The target was a bacterial GIY-YIG nuclease family protein, possibly a single domain of it.

Target sequence: MSDWTVYIIRCSDDSYYTGITTDVERRFEQHLSGKGAKYFYGRSPVEVVYTEYCENRSLASRREAQIKGLDRAQKIRLFSLPS

Starting minibinder sequence: LEQLIRTFEAFKRQRPRRSRELSRQIAAAEAAAGGSGEGEKKVEELKAAKIRAAALYDRILLQLLIKIIVAIIQNQ

Predicted complex (target, then binder):
């Protein structure tokens, strides 16, 4: 049984990358070493700023799509501390 | 709050799982190393990766814990 995580990475150009994985550290290292998404060919992952558990891949994919549809300000509100 | 706790629990499972995976890779690399520079370099790279992985998971767990605590305080 695999636990799925939706994550957001802040990149070296201050952009935000959204993805899903079963192991955030392994995926982060793949992106860093050039073995991950093409998005990181011209920029480096700097830190994981958001994580969210999902029970399965289908739910993670839906949540990923919702987050990708957010503008920058909306994404920043996701990983800001609750007020 | 429930979602933050579920996420925290998921990382409590991911962290030791990744640590064991890297430890197995380190052990395999050590067994394959014959004192060669290439073999020893691979072992050192894997040990460094294990340290980086622990640091990454610790940061994630700390940030989730802080968010959980803030949420609890705001609900009192």
């Amino acid at each position: 049984m695999s636990d799925w995580t939706v994550y957001i990475i802040r990149c070296s150009d201050d952009s935000y990358y959204t993805g899903i994985t079963t192991d955030v550290e392994r995926r982060f290292e793949q992106h860093l070493s050039g073995k991950g998404a093409k998005y990181f060919y011209g920029r480096s992952p700097v830190e994981v700023v958001y994580t969210e558990y999902c029970e399965n891949r289908s739910l993670a994919s839906r949540r990923e799509a919702q987050i990708k549809g957010l503008d920058r300000a909306q994404k920043i509100r996701l990983f800001s501390l609750p007020s | 709050l429930e979602q933050l706790i579920r996420t925290f629990e998921a990382f409590k499972r991911q962290r030791p799982r990744r640590s064991r995976e890297l430890s197995r890779q380190i052990a395999a690399a050590e067994a394959a190393a014959g004192g060669s520079g290439e073999g020893e370099k691979k072992v050192e790279e894997l040990k460094a990766a294990k340290i980086r992985a622990a640091a990454l998971y610790d940061r994630i767990l700390l940030q989730l814990l802080i968010k959980i605590i803030v949420a609890i305080i705001q609900n009192q």

All structures and binding outcomes described here were predicted by computation, and none was measured in an experiment.

The first candidate swapped A to V at position 71, in the binder's second helix, where alanine had no lasting contact with the target. Predicted binding was improved, and this became the parent sequence, the design on which further swaps were made. Valine grazed target P82, while binder I60 came to rest against target T51. The benefit may have reflected closer seating of the helix.

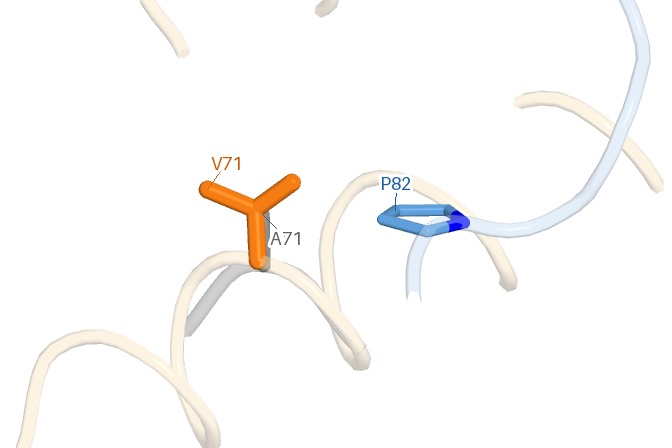
The A to V swap at position 71 beside target P82, with the old side chain gray, the new one orange and the target residue blue. Each close-up shows one of several predicted models, with close polar atoms joined by dashes; only those that persist from model to model count as bonds in the text.

In the first helix, R to Q at position 13 replaced an arginine that formed a salt bridge with target D3. The swap was predicted to be strongly deleterious and was discarded. The candidate could not be placed reliably on the target, but a neutral amide presumably offered the aspartate too little attraction.

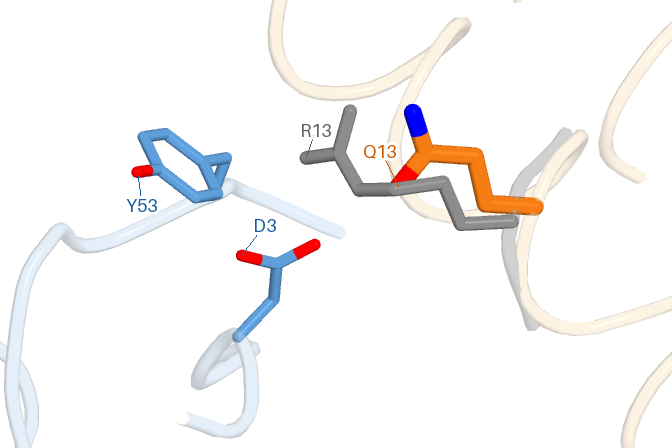
R to Q at position 13, overlaid on the parent's pose, with target D3 and Y53.

The swap of R to Q at position 52 altered a second-helix residue that paired with the charge of target E29. This candidate was inferior by the score, so arginine stayed. Glutamine only brushed E29. Binder R6 gained a salt bridge to target E55, and binder Y57 a hydrogen bond to the backbone of target E25, but these apparently did not repay the lost ion pair.

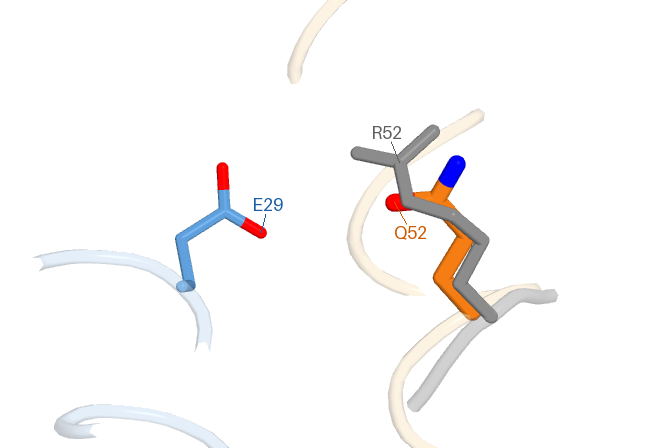
R to Q at position 52, with target E29.

Next came Q to S at position 14, where the first-helix glutamine hydrogen-bonded to target T5 and the backbone of target V24. Predicted binding was greatly reduced, and the parent sequence was kept. No dependable bound arrangement emerged. Serine can also form hydrogen bonds, but was probably too short to reach these partners.

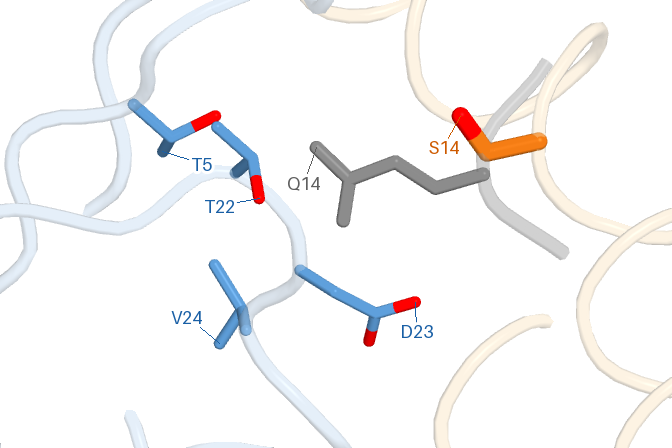
Q to S at position 14, overlaid on the parent's pose, with target T5, T22, D23 and V24.

Another candidate carried R to E at position 13, reversing the charge that had paired with target D3. It was expected to reduce affinity sharply and was dropped. Its placement on the target was uncertain, although repulsion between the new carboxylate and the aspartate was a plausible cause.

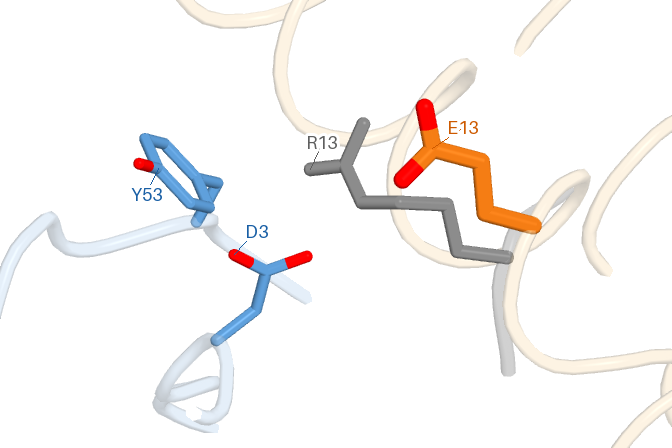
R to E at position 13, overlaid on the parent's pose, with target D3 and Y53.

With R to M at position 13, the partner of target D3 became a long, uncharged side chain. The candidate was far inferior by the score and was set aside. Methionine made no persistent contact. Binder R6 gained a salt bridge to target E55, but binder Q14, R17 and R18 lost their contacts with target T5, T22 and D23, respectively. Length alone seemed insufficient at this position, where a positive charge may have steadied the neighboring part of the helix.

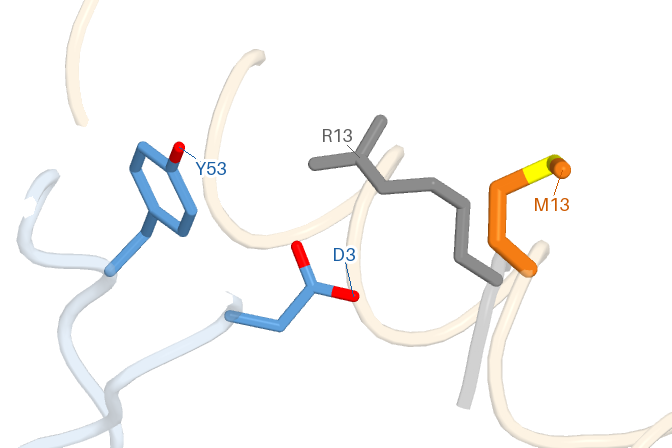
R to M at position 13, with target D3 and Y53.

The swap of A to H at position 10 enlarged a first-helix residue that lay against target Y53. Predicted binding was essentially unchanged, and alanine was retained. Histidine touched target D3 as well as Y53, binder L56 and Q63 gained contacts with target V48, and binder K67 met target F79. However, binder Q14 lost its hydrogen bonds to target T5 and V24, as did binder R17 to target T22. The gains and losses appeared to cancel.

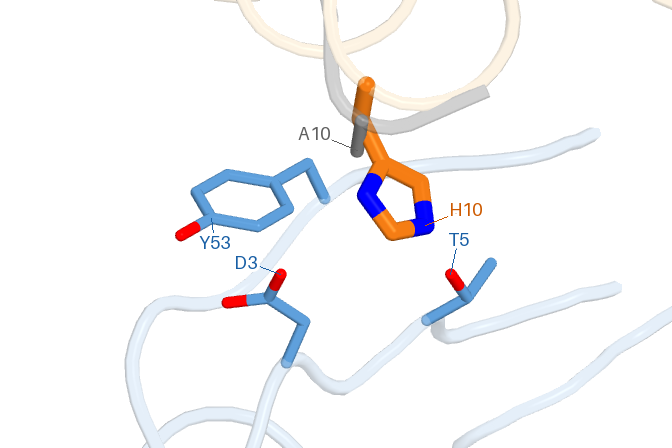
A to H at position 10, with target D3, T5 and Y53.

In the second helix, Y to F at position 57 removed the hydroxyl from a tyrosine that hydrogen-bonded to target D23 and leaned on target E25. This swap was expected to enhance affinity and entered the parent sequence. Phenylalanine kept the E25 contact without the hydrogen bond. A polar group must shed water to enter an interface, and this hydroxyl may have cost more than its bond returned.

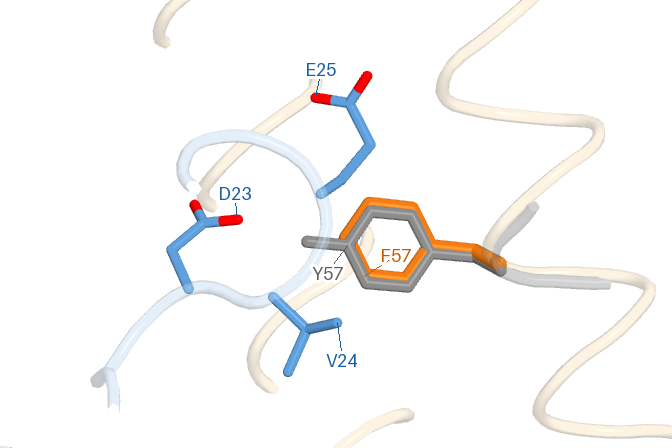
Y to F at position 57, with target D23, V24 and E25.

Near the start of the first helix, Q to N at position 3 shortened a residue that contacted target E52 and hydrogen-bonded to the backbone of target Y53. The swap was predicted to be neutral and was not adopted. Asparagine held neither interaction, suggesting that these contacts at the helix tip contributed little.

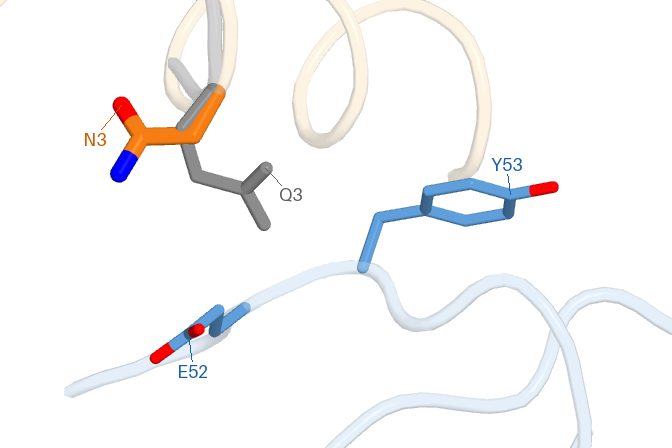
Q to N at position 3, with target E52 and Y53.

A further candidate swapped L to N at position 56, where the second-helix leucine nestled against target E25 and F28. Predicted binding was severely reduced, so leucine remained. No trustworthy complex was obtained. A small polar amide was probably a poor match for the phenylalanine ring and the aliphatic part of the glutamate.

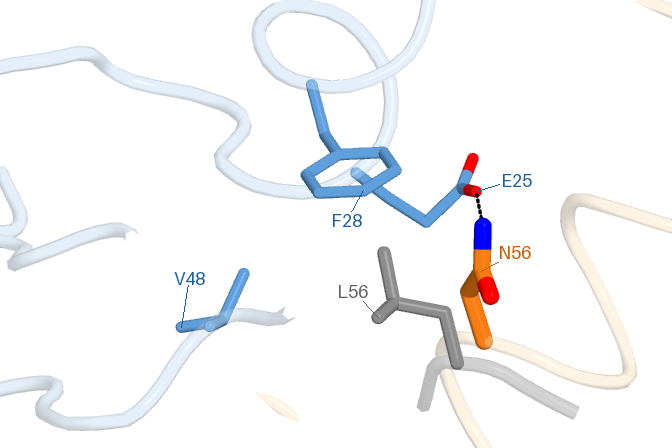
L to N at position 56, with target E25, F28 and V48.

The swap of F to M at position 11 replaced a first-helix ring that rested on target T5, V24 and T51. The candidate was superior by the score and became the parent sequence. Methionine covered the same residues, while binder Q14 gained packing against target D3 and hydrogen bonds to the target backbone at D3 and T22. A slimmer, flexible nonpolar side chain may have let the neighboring glutamine settle closer.

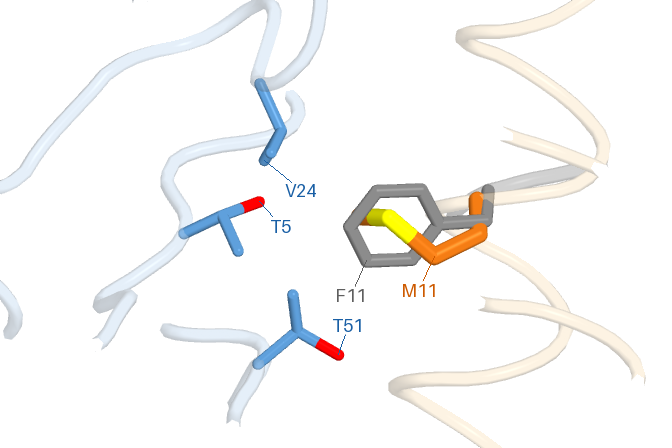
F to M at position 11, with target T5, V24 and T51.

One helical turn away, T to F at position 7 changed a residue that touched target T51 and E52 and hydrogen-bonded to the backbone of target Y53. This was predicted to be highly deleterious, and threonine was kept. The binding geometry could not be established. The missing hydroxyl, crowding by the ring, or both could have been responsible.

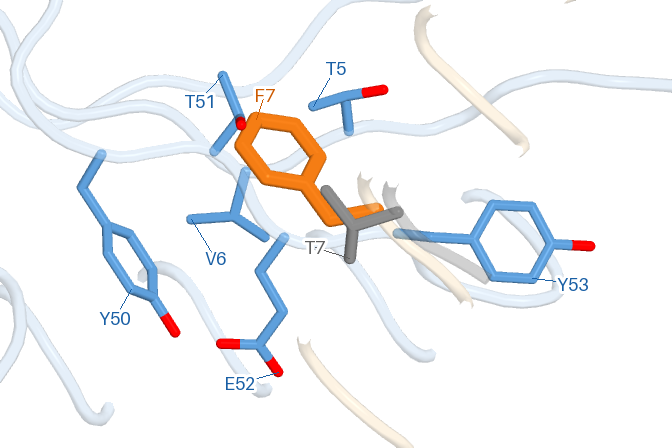
T to F at position 7, overlaid on the parent's pose, with target T5, V6 and Y50 through Y53.

The next swap was R to Y at position 17, in the first helix. In the parent sequence, this arginine formed a salt bridge with target D3 and a hydrogen bond to the backbone of target T22. A large reduction in affinity was expected, and the candidate was rejected. Tyrosine merely skimmed target D23. Although binder R18 gained packing against target E25, binder M11 left target T5 and T51, and binder R13 lost its packing against D3. Removing the arginine's polar links seemed to loosen the surrounding helix face.

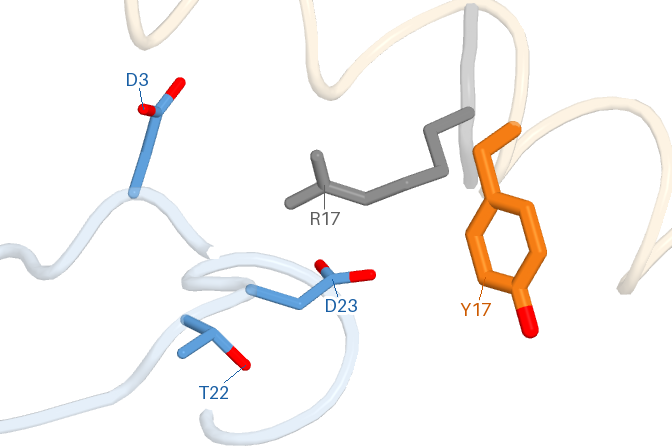
R to Y at position 17, with target D3, T22 and D23.

The swap of D to R at position 58 reversed a second-helix charge that had no sustained contact with the target. Predicted binding was much reduced, and aspartate stayed. Arginine likewise found no partner. Binder R52 gained contact with target L32, but binder M11 lost target T5 and T51, and binder R13 no longer packed against target D3. Direct contacts did not explain the result; an altered charge balance within the binder was one possibility.

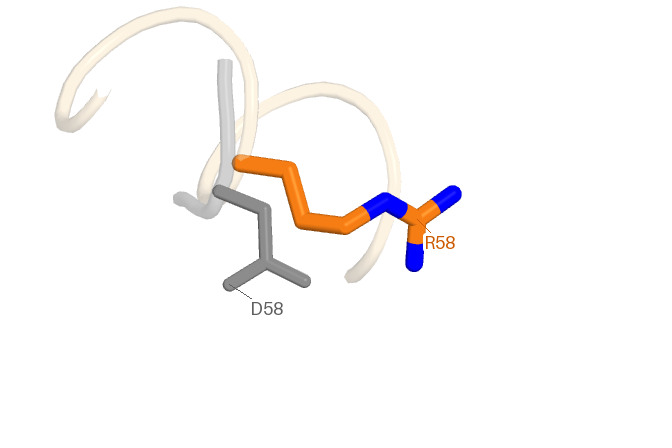
D to R at position 58, with no target residue near enough to be drawn.

With A to Q at position 10, a flexible amide side chain replaced the methyl group beside target Y53. The candidate was far inferior by the score and was not carried forward. It yielded no reliable placement. Since histidine had been tolerated in an earlier parent sequence, size alone was an unlikely explanation. A flat ring may have suited the tyrosine better than glutamine did, or the intervening swaps may have left less room.

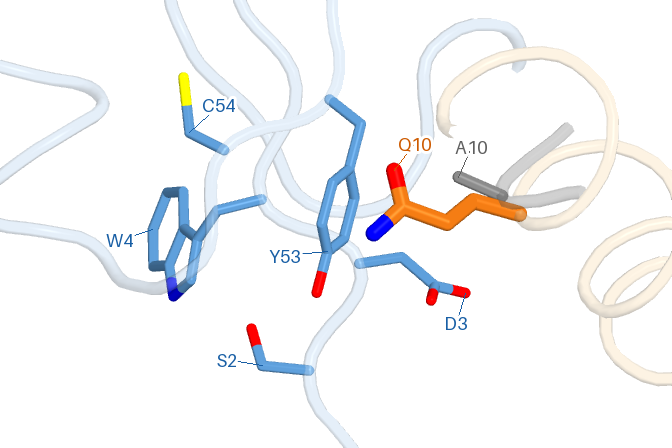
A to Q at position 10, overlaid on the parent's pose, with target S2, D3, W4, Y53 and C54.

In the second helix, K to R at position 67 preserved the charge of a residue lying along target F79. Predicted binding was about unchanged, and lysine was retained. Arginine kept that contact and added hydrogen bonds to the target backbone at F79 and S80. These perhaps did little more than replace bonds to water.

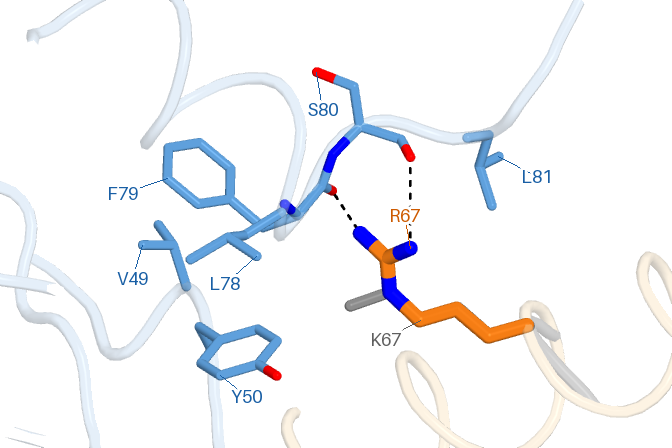
K to R at position 67, with target V49, Y50 and L78 through L81.

Another candidate swapped R to M at position 17, removing the group that engaged target D3 and the backbone of target T22. The swap was predicted to be strongly deleterious and was discarded. Methionine had no stable contact, and target D3 lost its packing with binder R13 and Q14 and its backbone hydrogen bond to Q14. New packing of binder R18 on target E25 and binder V71 on target P82 did not compensate. As with tyrosine, the likely deficit was arginine's charge and hydrogen bonding.

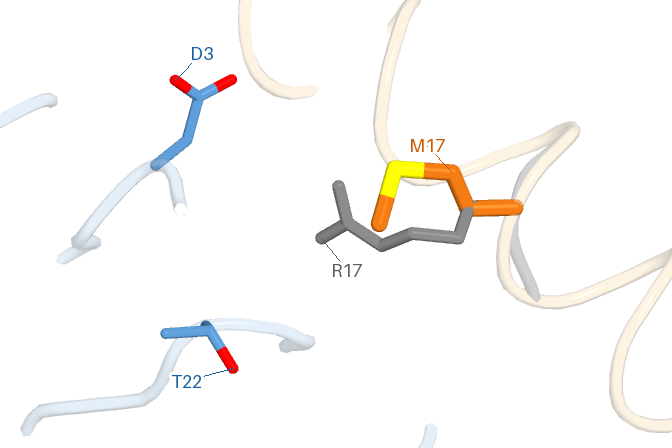
R to M at position 17, with target D3 and T22.

The swap of R to Q at position 13 was then repeated in the updated parent sequence, where arginine both packed against target D3 and formed a salt bridge with it. Predicted binding was reduced, and arginine again stayed. Glutamine made only glancing contact with D3, while binder R6 lost its salt bridge to target E55, binder M11 its contact with target T51, and binder Q14 its bond to the D3 backbone. The penalty was smaller than before, possibly because binder R17 now also paired with D3.

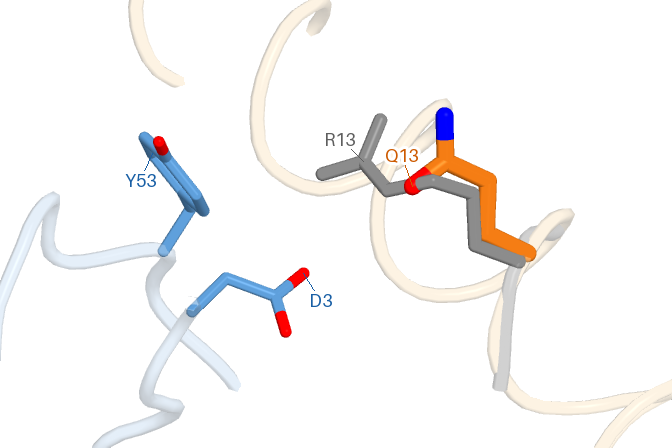
R to Q at position 13, with target D3 and Y53.

The best design combined A to V at position 71, Y to F at position 57 and F to M at position 11. It was far superior to the starting sequence by the score, and its interface was predicted with confidence.

Final sequence: LEQLIRTFEAMKRQRPRRSRELSRQIAAAEAAAGGSGEGEKKVEELKAAKIRAAALFDRILLQLLIKIIVVIIQNQ

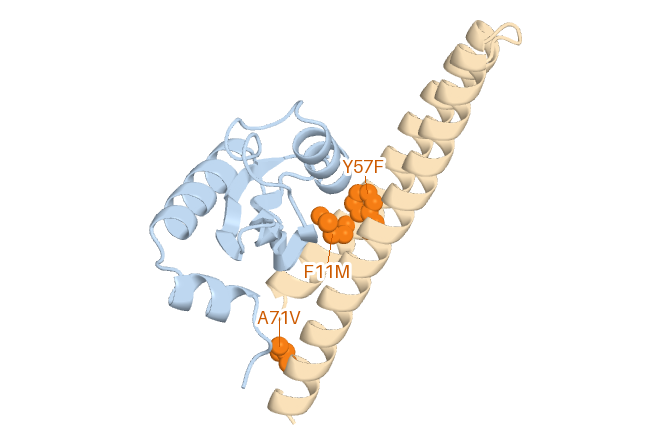
The whole final complex, with the target pale blue, the binder pale orange and the side chains that differ from the start as orange spheres.

The predictions favored a binder that met the target's acidic residues with arginines, at positions 13 and 17 for target D3 and at position 52 for target E29. Along the binder's first helix, they also favored a small hydroxyl-bearing threonine at 7, alanine at 10 (with histidine tolerated), flexible nonpolar methionine at 11 and the reach of glutamine at 14. On its second helix, they preferred nonpolar side chains: leucine at 56 against target E25 and F28, phenylalanine at 57 against E25, and valine at 71 near target P82.

The changes to avoid in the binder, by the same predictions, were removing those positive charges, shortening Q14, and introducing a bulky ring at 7, glutamine at 10, a small polar residue at 56 or arginine at 58. Hydrogen bonds alone were a poor guide, since predicted binding was about unchanged when they were lost at position 3 or added at 67, and was improved when the hydroxyl at 57 was removed.